The site on this gammaproteobacterial 3-hydroxylacyl-ACP dehydratase posed a problem of mixed chemistry. Nonpolar side chains from a helix, a strand and neighboring loops lay among arginines, acidic residues and exposed backbone groups. A binder had to cover the greasy surface without leaving the polar groups stripped of water and unpaired.

Target sequence: MLKDREALCALIPHAGDMCLIERVAEWDDKRIRCLSNTHLDPRHPLRRAGRLHAVHGIEYAAQAAALHGALLTGHRRNTPAATPGRLVAVRDVVFSAVRLDELAQTLVIEAERLIASGEGVIYRFSVGAGGRELLHGRLSVLGGSPPA

Starting minibinder, 74 residues: MPRKYTLRELIEMADFDPEPDKKNEKLRAIVPRLVLLALEQEGGKPVKLNGREVKRRKDFEDFAPFLSSYFFFF

Predicted starting complex, target first:
Amino acid sequence: MLKDREALCALIPHAGDMCLIERVAEWDDKRIRCLSNTHLDPRHPLRRAGRLHAVHGIEYAAQAAALHGALLTGHRRNTPAATPGRLVAVRDVVFSAVRLDELAQTLVIEAERLIASGEGVIYRFSVGAGGRELLHGRLSVLGGSPPA
Amino acid sequence: MPRKYTLRELIEMADFDPEPDKKNEKLRAIVPRLVLLALEQEGGKPVKLNGREVKRRKDFEDFAPFLSSYFFFF
């Protein structure tokens, strides 16, 4: 289990303020739930003119999926992932919010692995706060193959 | 009743300015990526950004010469 943010951030190719996930609440072989309050930070690297646009919820979801993949690989090998994957597509993305920075509640990011085929993985994701959904969709990650 | 938006609609409403500085290097990398994701999702319909129509990746290469795989994941 991840115990601090530095250990969490080391599992994905983002460091410092671009590591948007603050905590893994739970995960298993199919899904992950992450938490973050970084949308409230006025120094958030993706804020523009003081606003954090809801499109950036996709980056939260992508980082949750990346973290899930890293945890699965580390669990099996007890080692960190060697090669990062890439977000290559999104599908069926629907937003119910325009901005994230106006929401006082913690972001809850969920990602569920639907299909893994070769080097590609498809996740269903959602981002919510205070029981309200802000966006959902699917994303595809390519690459990040474990060593043979 | 909350209105729902597509990725394209939200990008166009935000009307991102990809102007770089040290703090905005991350926006400079991520905004073209979001636009490319929207183009790929909706079959190449243009995205309006800063009064321009963006139809494909090369329409961005003048702004973001370092546009590569920004979202590196496991």

All structures and outcomes were predicted computationally, not measured by experiment. Each variant was made from the current lead, the best design up to that point, and compared with it. Substitutions always refer to the binder.

## Variant 1: F73L and F74L

F73L with F74L left the ranking about the same. In the binder's C-terminal tail, position 73 only grazed the target with either side chain. Leu74 kept the contact with target Ala66 and packed against Gly85 and Val141, but lacked the backbone hydrogen bond from Phe74 to Gly85. A salt bridge also appeared between binder Asp21 and target Arg48. The starting design remained the current lead.

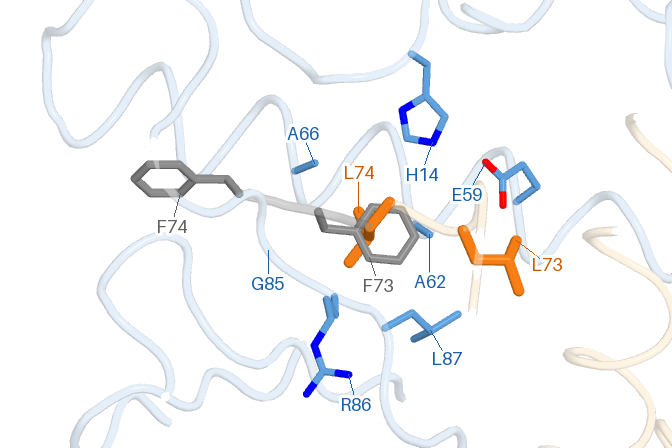
F73L and F74L near target Ala66, Gly85 and Leu87, with the old binder laid onto the new pose, old side chains gray, new ones orange and target residues blue. Each close-up shows one of several predicted models, with close polar atoms joined by dashes; the text follows the consensus of the predictions, so the two can differ.

## Variant 2: I11N and K26R

The pair I11N and K26R ranked far worse. Ile11 in helix 1 had only brushed target Val55, while Lys26 in helix 3 had formed a salt bridge with target Asp17 and rested against Met18 and Pro45. The variant could not be placed reliably on the target, so there were no new contacts to show which substitution was responsible.

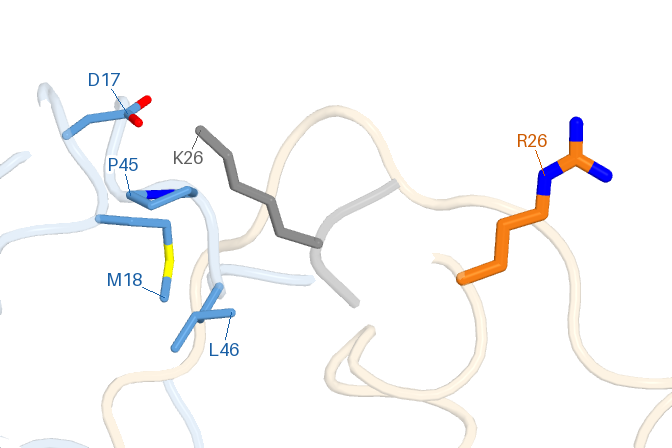
K26R laid onto the earlier design's pose, beside target Asp17, Met18 and Pro45.

## Variant 3: I11E and L34R

I11E with L34R was strongly disfavored by the calculation. Leu34 in helix 3 had packed against target Val55, the residue that Ile11 brushed. Again no dependable binding geometry emerged. Placing charges beside a nonpolar patch was a plausible cause, although both this variant and the previous one had also removed Ile11, which may have supported the binder's fold.

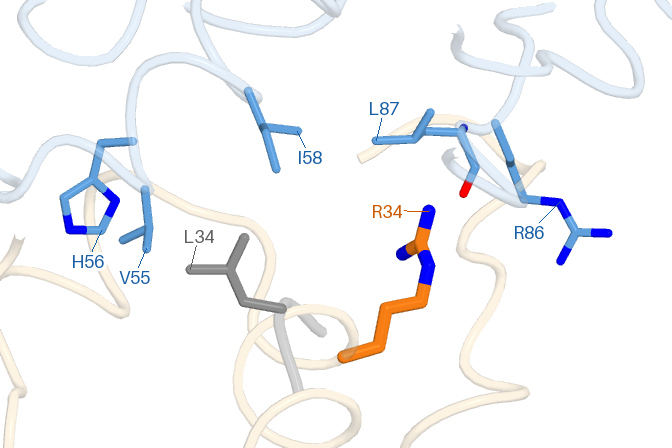
L34R laid onto the earlier design's pose, near target Val55, His56 and Ile58.

## Variant 4: L10M and P20E

Combining L10M and P20E gave a predicted gain. In helix 1, Leu10 had touched target Ala54, Val55, Phe95 and Val98, and the more flexible Met10 kept all but Val55. Position 20 in helix 2 made no lasting contact before or after, but neighboring Asp21 gained a salt bridge with target Arg48. That bridge had also appeared in variant 1 without a net benefit, so it was an incomplete explanation. Both substitutions were carried forward.

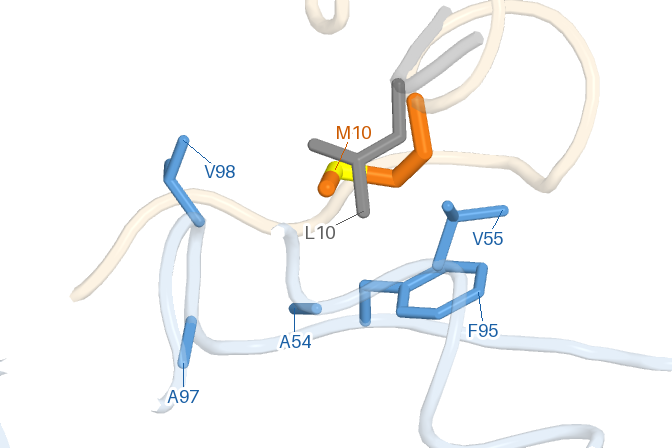
L10M among target Ala54, Val55, Phe95 and Val98.

## Variant 5: I30V and Q41E

With I30V and Q41E, both in helix 3, predicted binding was stronger. Val30 sat against target Leu46 as Ile30 had. Glu41 kept the packing of Gln41 against target Val90 and Arg91, reached Val93, and hydrogen-bonded to the backbone of Asp92 and Val93. Binder Leu7 also gained contact with target Val93. A carboxylate is well suited to exposed backbone NH groups, which offered a possible explanation, though neither substitution was tested alone. This variant became the current lead.

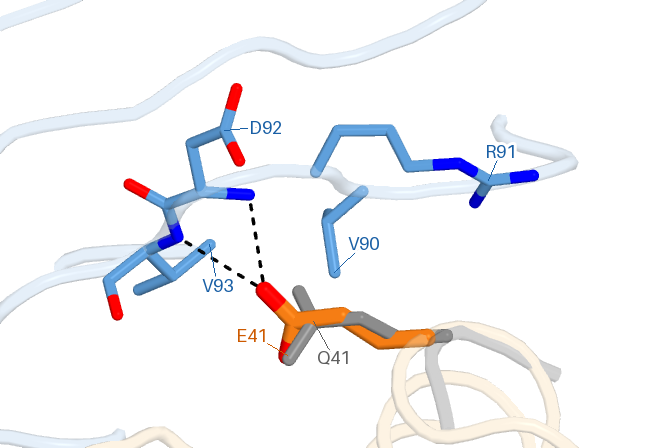
Q41E beside target Val90, Arg91, Asp92 and Val93.

## Variant 6: E41I and Y70A

E41I and Y70A together were predicted to diminish binding. Ile41 touched only target Val90, and its hydrocarbon side chain could not replace the hydrogen bonds to Asp92 and Val93. In the tail, Ala70 gave up a marginal contact with target Leu87. The salt bridge from binder Arg33 to target Glu59 also disappeared. The result was consistent with a useful role for Glu41, which was retained.

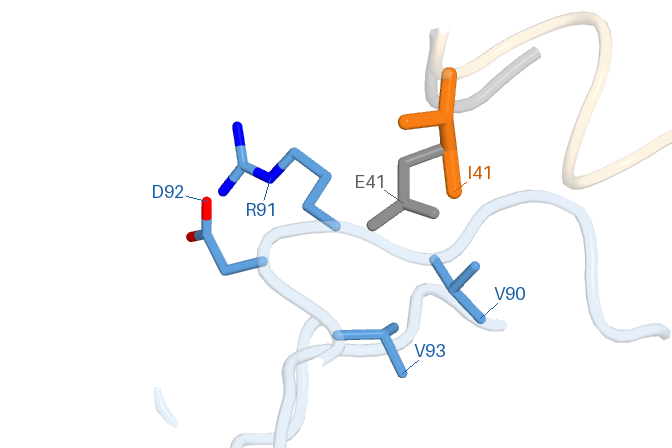
E41I beside the target segment from Val90 to Val93.

## Variant 7: A14K and K26L

The variant carrying A14K and K26L ranked worse. Ala14 in helix 1 had made a backbone hydrogen bond to target Arg48, whereas Lys14 lost it and brought a positive charge near that arginine. Leu26 lay against target Met18, Pro45 and Leu46 but could not pair with Asp17 as the lysine had. Either electrostatic change could have contributed.

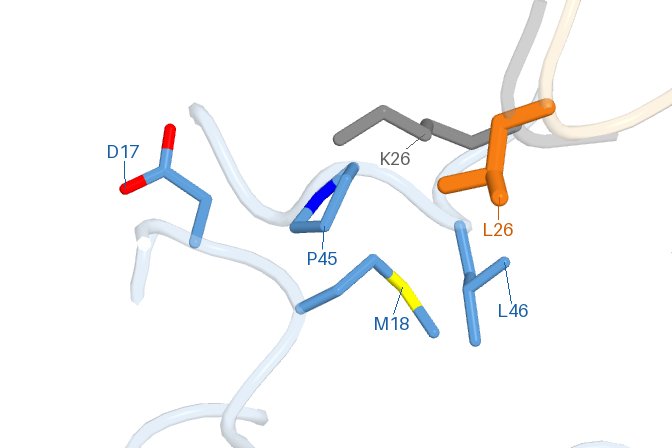
K26L near target Asp17, Met18, Pro45 and Leu46.

## Variant 8: F71L and F72K

Predicted binding was essentially unchanged by F71L and F72K. Neither tail position held a persistent target contact in the current lead or in the variant, which probably explained why even a charge was tolerated. Binder Phe74 picked up contact with target Leu87, but the substitutions were not kept.

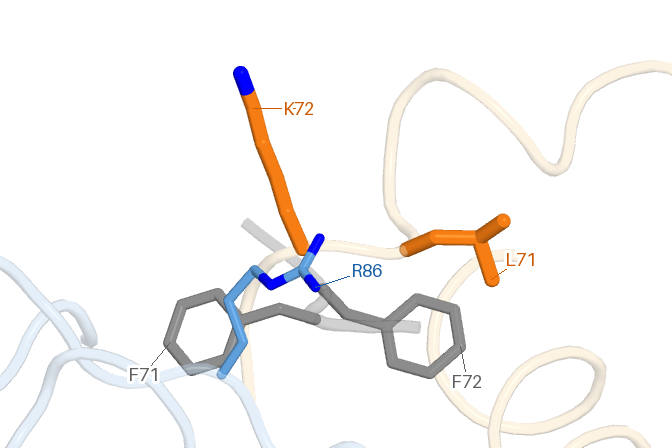
F71L and F72K with target Arg86, the old binder laid onto the new pose.

## Variant 9: D15E and F71K

The calculation was indifferent to D15E with F71K. Loop residue 15 hydrogen-bonded to target Arg48 through its backbone, an interaction that survived the longer side chain. Position 71 stayed clear of the target. The current lead stood.

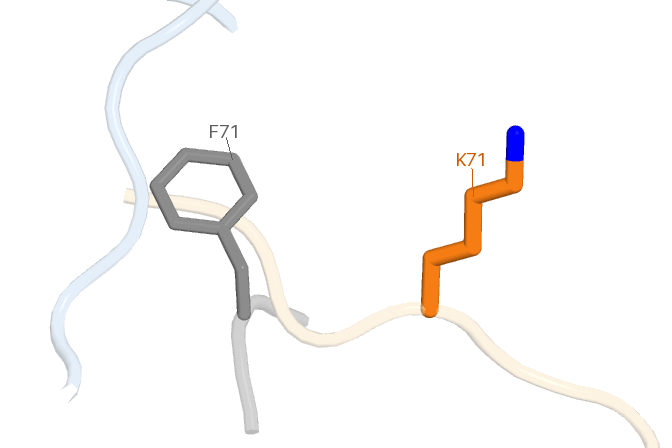
F71K with the old binder laid onto the new pose and no target residue close enough to draw.

## Variant 10: Y5F and L7A

Y5F with L7A produced a large predicted loss. In the N-terminal loop, Phe5 preserved the backbone hydrogen bond to target Phe95. Leu7 in helix 1 had nestled against target Ile58, Val93 and Phe95, whereas Ala7 scarcely reached the latter two. Helix 3 contacts suffered too, including the salt bridge from binder Glu40 to target Arg91. An underfilled hydrophobic patch was a reasonable inference, but a cost from Y5F could not be excluded.

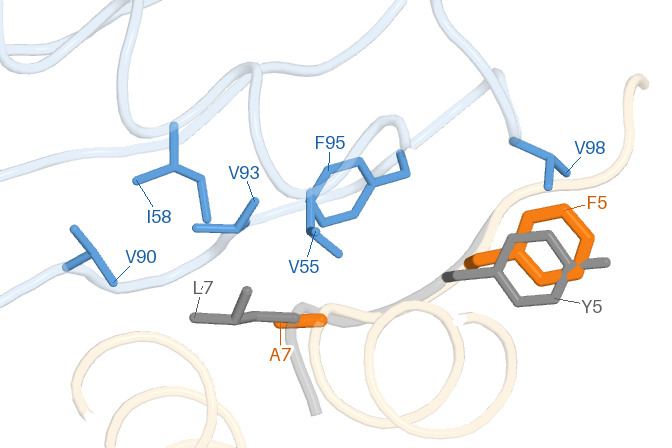
Y5F and L7A near target Ile58, Val93, Phe95 and Val98.

## Variant 11: Y5F and N24G

Paired with N24G, Y5F again ranked far worse. The backbone bond to target Phe95 persisted, but Gly24 lost the hydrogen bond that the loop residue Asn24 had made to the backbone of target Pro45. Glycine may also have loosened the loop before helix 3. Because Y5F was shared with the previous variant, it remained suspect despite its unchanged contact.

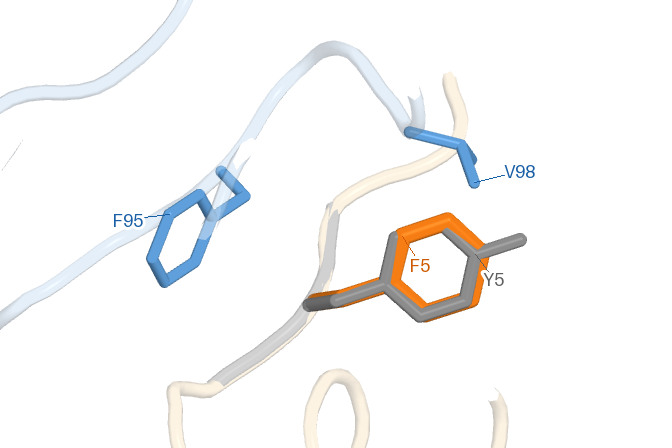
Y5F beside target Phe95 and Val98.

## Variant 12: A14L and E41N

With A14L and E41N, predicted binding was weaker. Leu14 kept contact with target His53 and added Val55, but lost the backbone hydrogen bond to Arg48. Asn41, shorter than glutamate and neutral, only skimmed target Val90 and Arg91 and made no bonds to the Asp92 and Val93 backbone. Polarity alone seemed insufficient there, although A14L confounded the comparison.

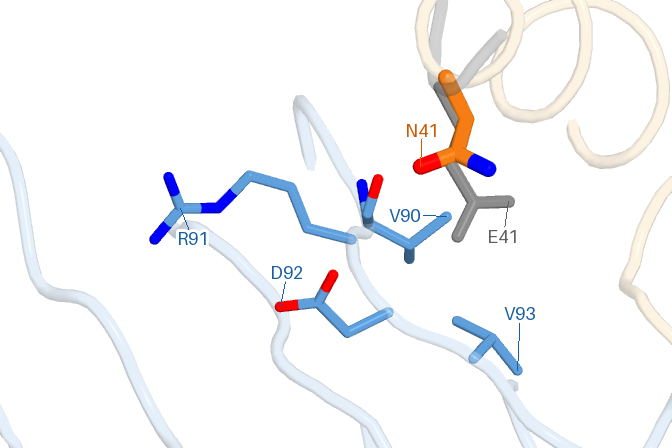
E41N near target Val90, Arg91, Asp92 and Val93.

## Variant 13: R3M and F16E

R3M with F16E was disfavored by the calculation. Position 3 stayed at the fringe of target Phe95 and Ser96. The loop residue Phe16 had covered target Arg48 and Val55, while Glu16 instead formed a salt bridge with target Arg51 and a hydrogen bond to His53. Binder Asp15 also lost its backbone bond to target Arg48. The new polar contacts may not have repaid the loss of aromatic packing.

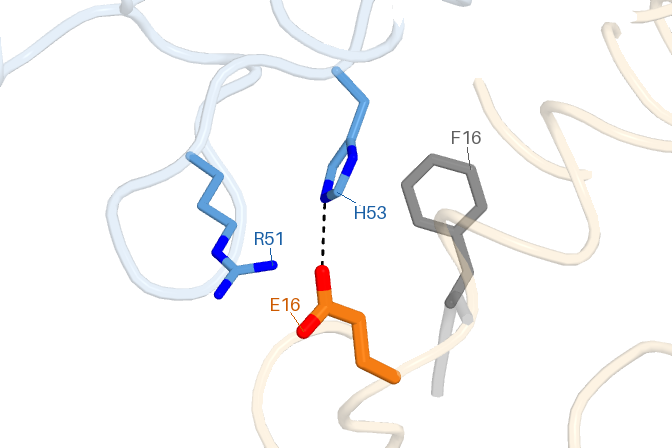
F16E with target Arg51 and His53, the old binder laid onto the new pose.

## Variant 14: K4T and D15Q

K4T and D15Q ranked level with the current lead and were not adopted. In the N-terminal loop, Thr4 still leaned on target Val94 but dropped the lysine's hydrogen bond to Ser96. Gln15 retained the backbone bond to target Arg48, suggesting that position 15 did not need a negative charge.

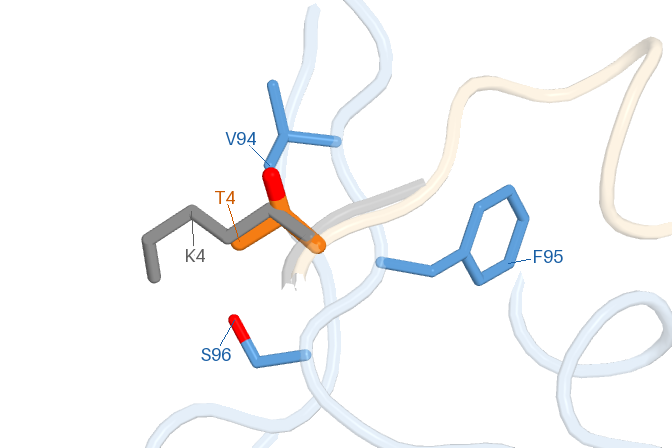
K4T beside target Val94, Phe95 and Ser96.

## Variant 15: Y5H and F74L

Y5H with F74L brought neither a predicted gain nor a loss. His5 maintained the backbone pairing with target Phe95. Leu74 settled against target Ala62 and Gly85, whereas Phe74 had made only glancing contacts. Extra packing by the tail again seemed to count for little, and the current lead was unchanged.

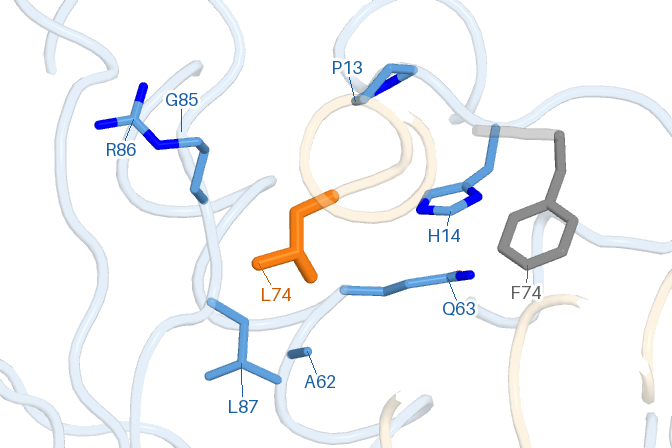
F74L near target Ala62, Gly85 and Leu87, with the old binder laid onto the new pose.

## Variant 16: L37K and E40S

L37K and E40S were predicted to diminish binding sharply. In helix 3, Leu37 had lain across target strand residues Leu87, Ala89 and Val90. Of these, Lys37 kept only Val90, adding a hydrogen bond to its backbone, and put a positive charge near target Arg91. Ser40 meanwhile gave up the salt bridge to that same arginine. Lost packing and charge repulsion probably compounded each other.

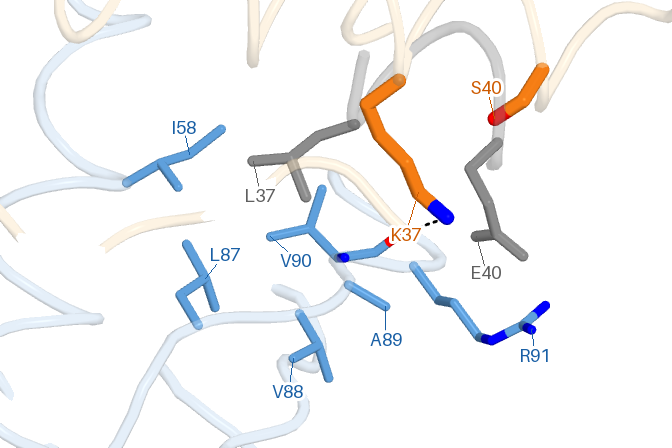
L37K and E40S along target Leu87, Ala89, Val90 and Arg91.

## Variant 17: Y5K and D21L

Y5K with D21L was favored by the calculation. Lys5 kept the backbone bond to target Phe95. In helix 2, Leu21 abandoned the packing and salt bridge that Asp21 had made with target Arg48, and binder Glu20 came to rest against the arginine instead. Binder Leu7 regained target Val55, while Met10 lost target Ala54. These exchanges did not clearly explain the improvement. Both substitutions entered the current lead.

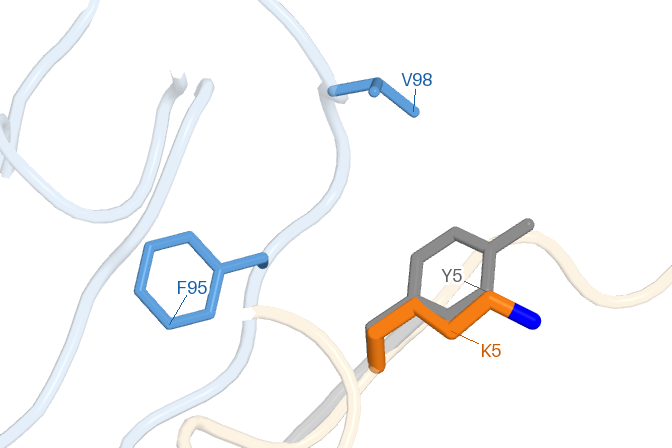
Y5K beside target Phe95 and Val98.

## Variant 18: P32L

The single substitution P32L ranked better and was kept. Neither residue had a stable target contact, and the only interface change was that binder Lys26 left target Pro45, so the contacts did not account for the result. Proline lacks the backbone NH used in helical hydrogen bonding, and replacing it may have steadied helix 3.

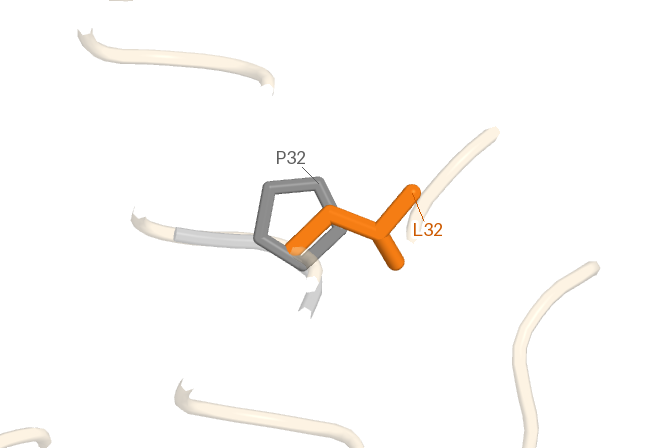
P32L, with no target residue near enough to be shown.

## The final design and what the target wants

Variant 18 was the best design overall, carrying Y5K, L10M, P20E, D21L, I30V, P32L and Q41E. It ranked far better than the start, and its interface was predicted with confidence.

Final sequence: MPRKKTLREMIEMADFDPEELKKNEKLRAVVLRLVLLALEEEGGKPVKLNGREVKRRKDFEDFAPFLSSYFFFF

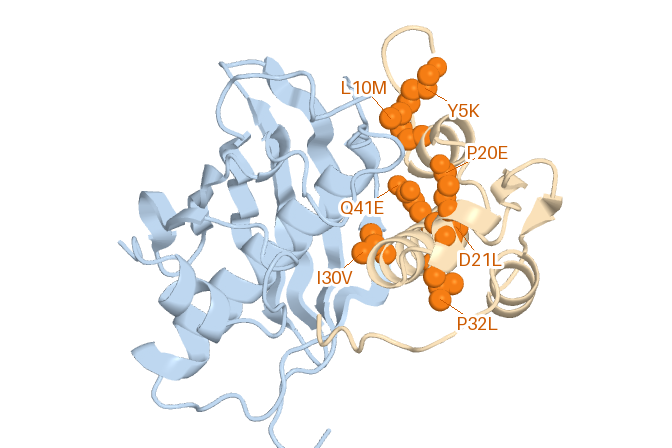
The final complex, with the target pale blue, the binder pale orange and side chains that differ from the start as orange spheres.

The predictions favored a nonpolar center with side chains large enough to fill it. Binder Leu7 and Met10 covered target Val93, Phe95 and Val98, Leu27 and Val30 met target Leu46, Leu34 met target Val55 and Ile58, and Leu37 lay along the target strand.

Around that center, the favored designs matched the target's polar groups. Binder Lys26 and Arg33 paired with target Asp17 and Glu59, and binder Glu20 and Glu40 with target Arg48 and Arg91. Binder Glu41 and Asn24 hydrogen-bonded to exposed target backbone, while a small Ala14 and an aromatic Phe16 flanked target Arg48. Binder positions 5 and 15 bonded through their own backbones and accepted several side chains, though both Phe5 variants fared poorly. Changes confined to the tail made little difference.

Since most substitutions came in pairs, the cautions remained inferences. The predictions argued against shrinking Leu7, putting polar or charged residues at binder positions 11, 16, 34 or 37, bringing positive charge near target Arg48 or Arg91, and replacing binder Asn24, Lys26, Glu40 or Glu41. The one isolated substitution favored leucine over proline within helix 3, at a position with no lasting contact with the target.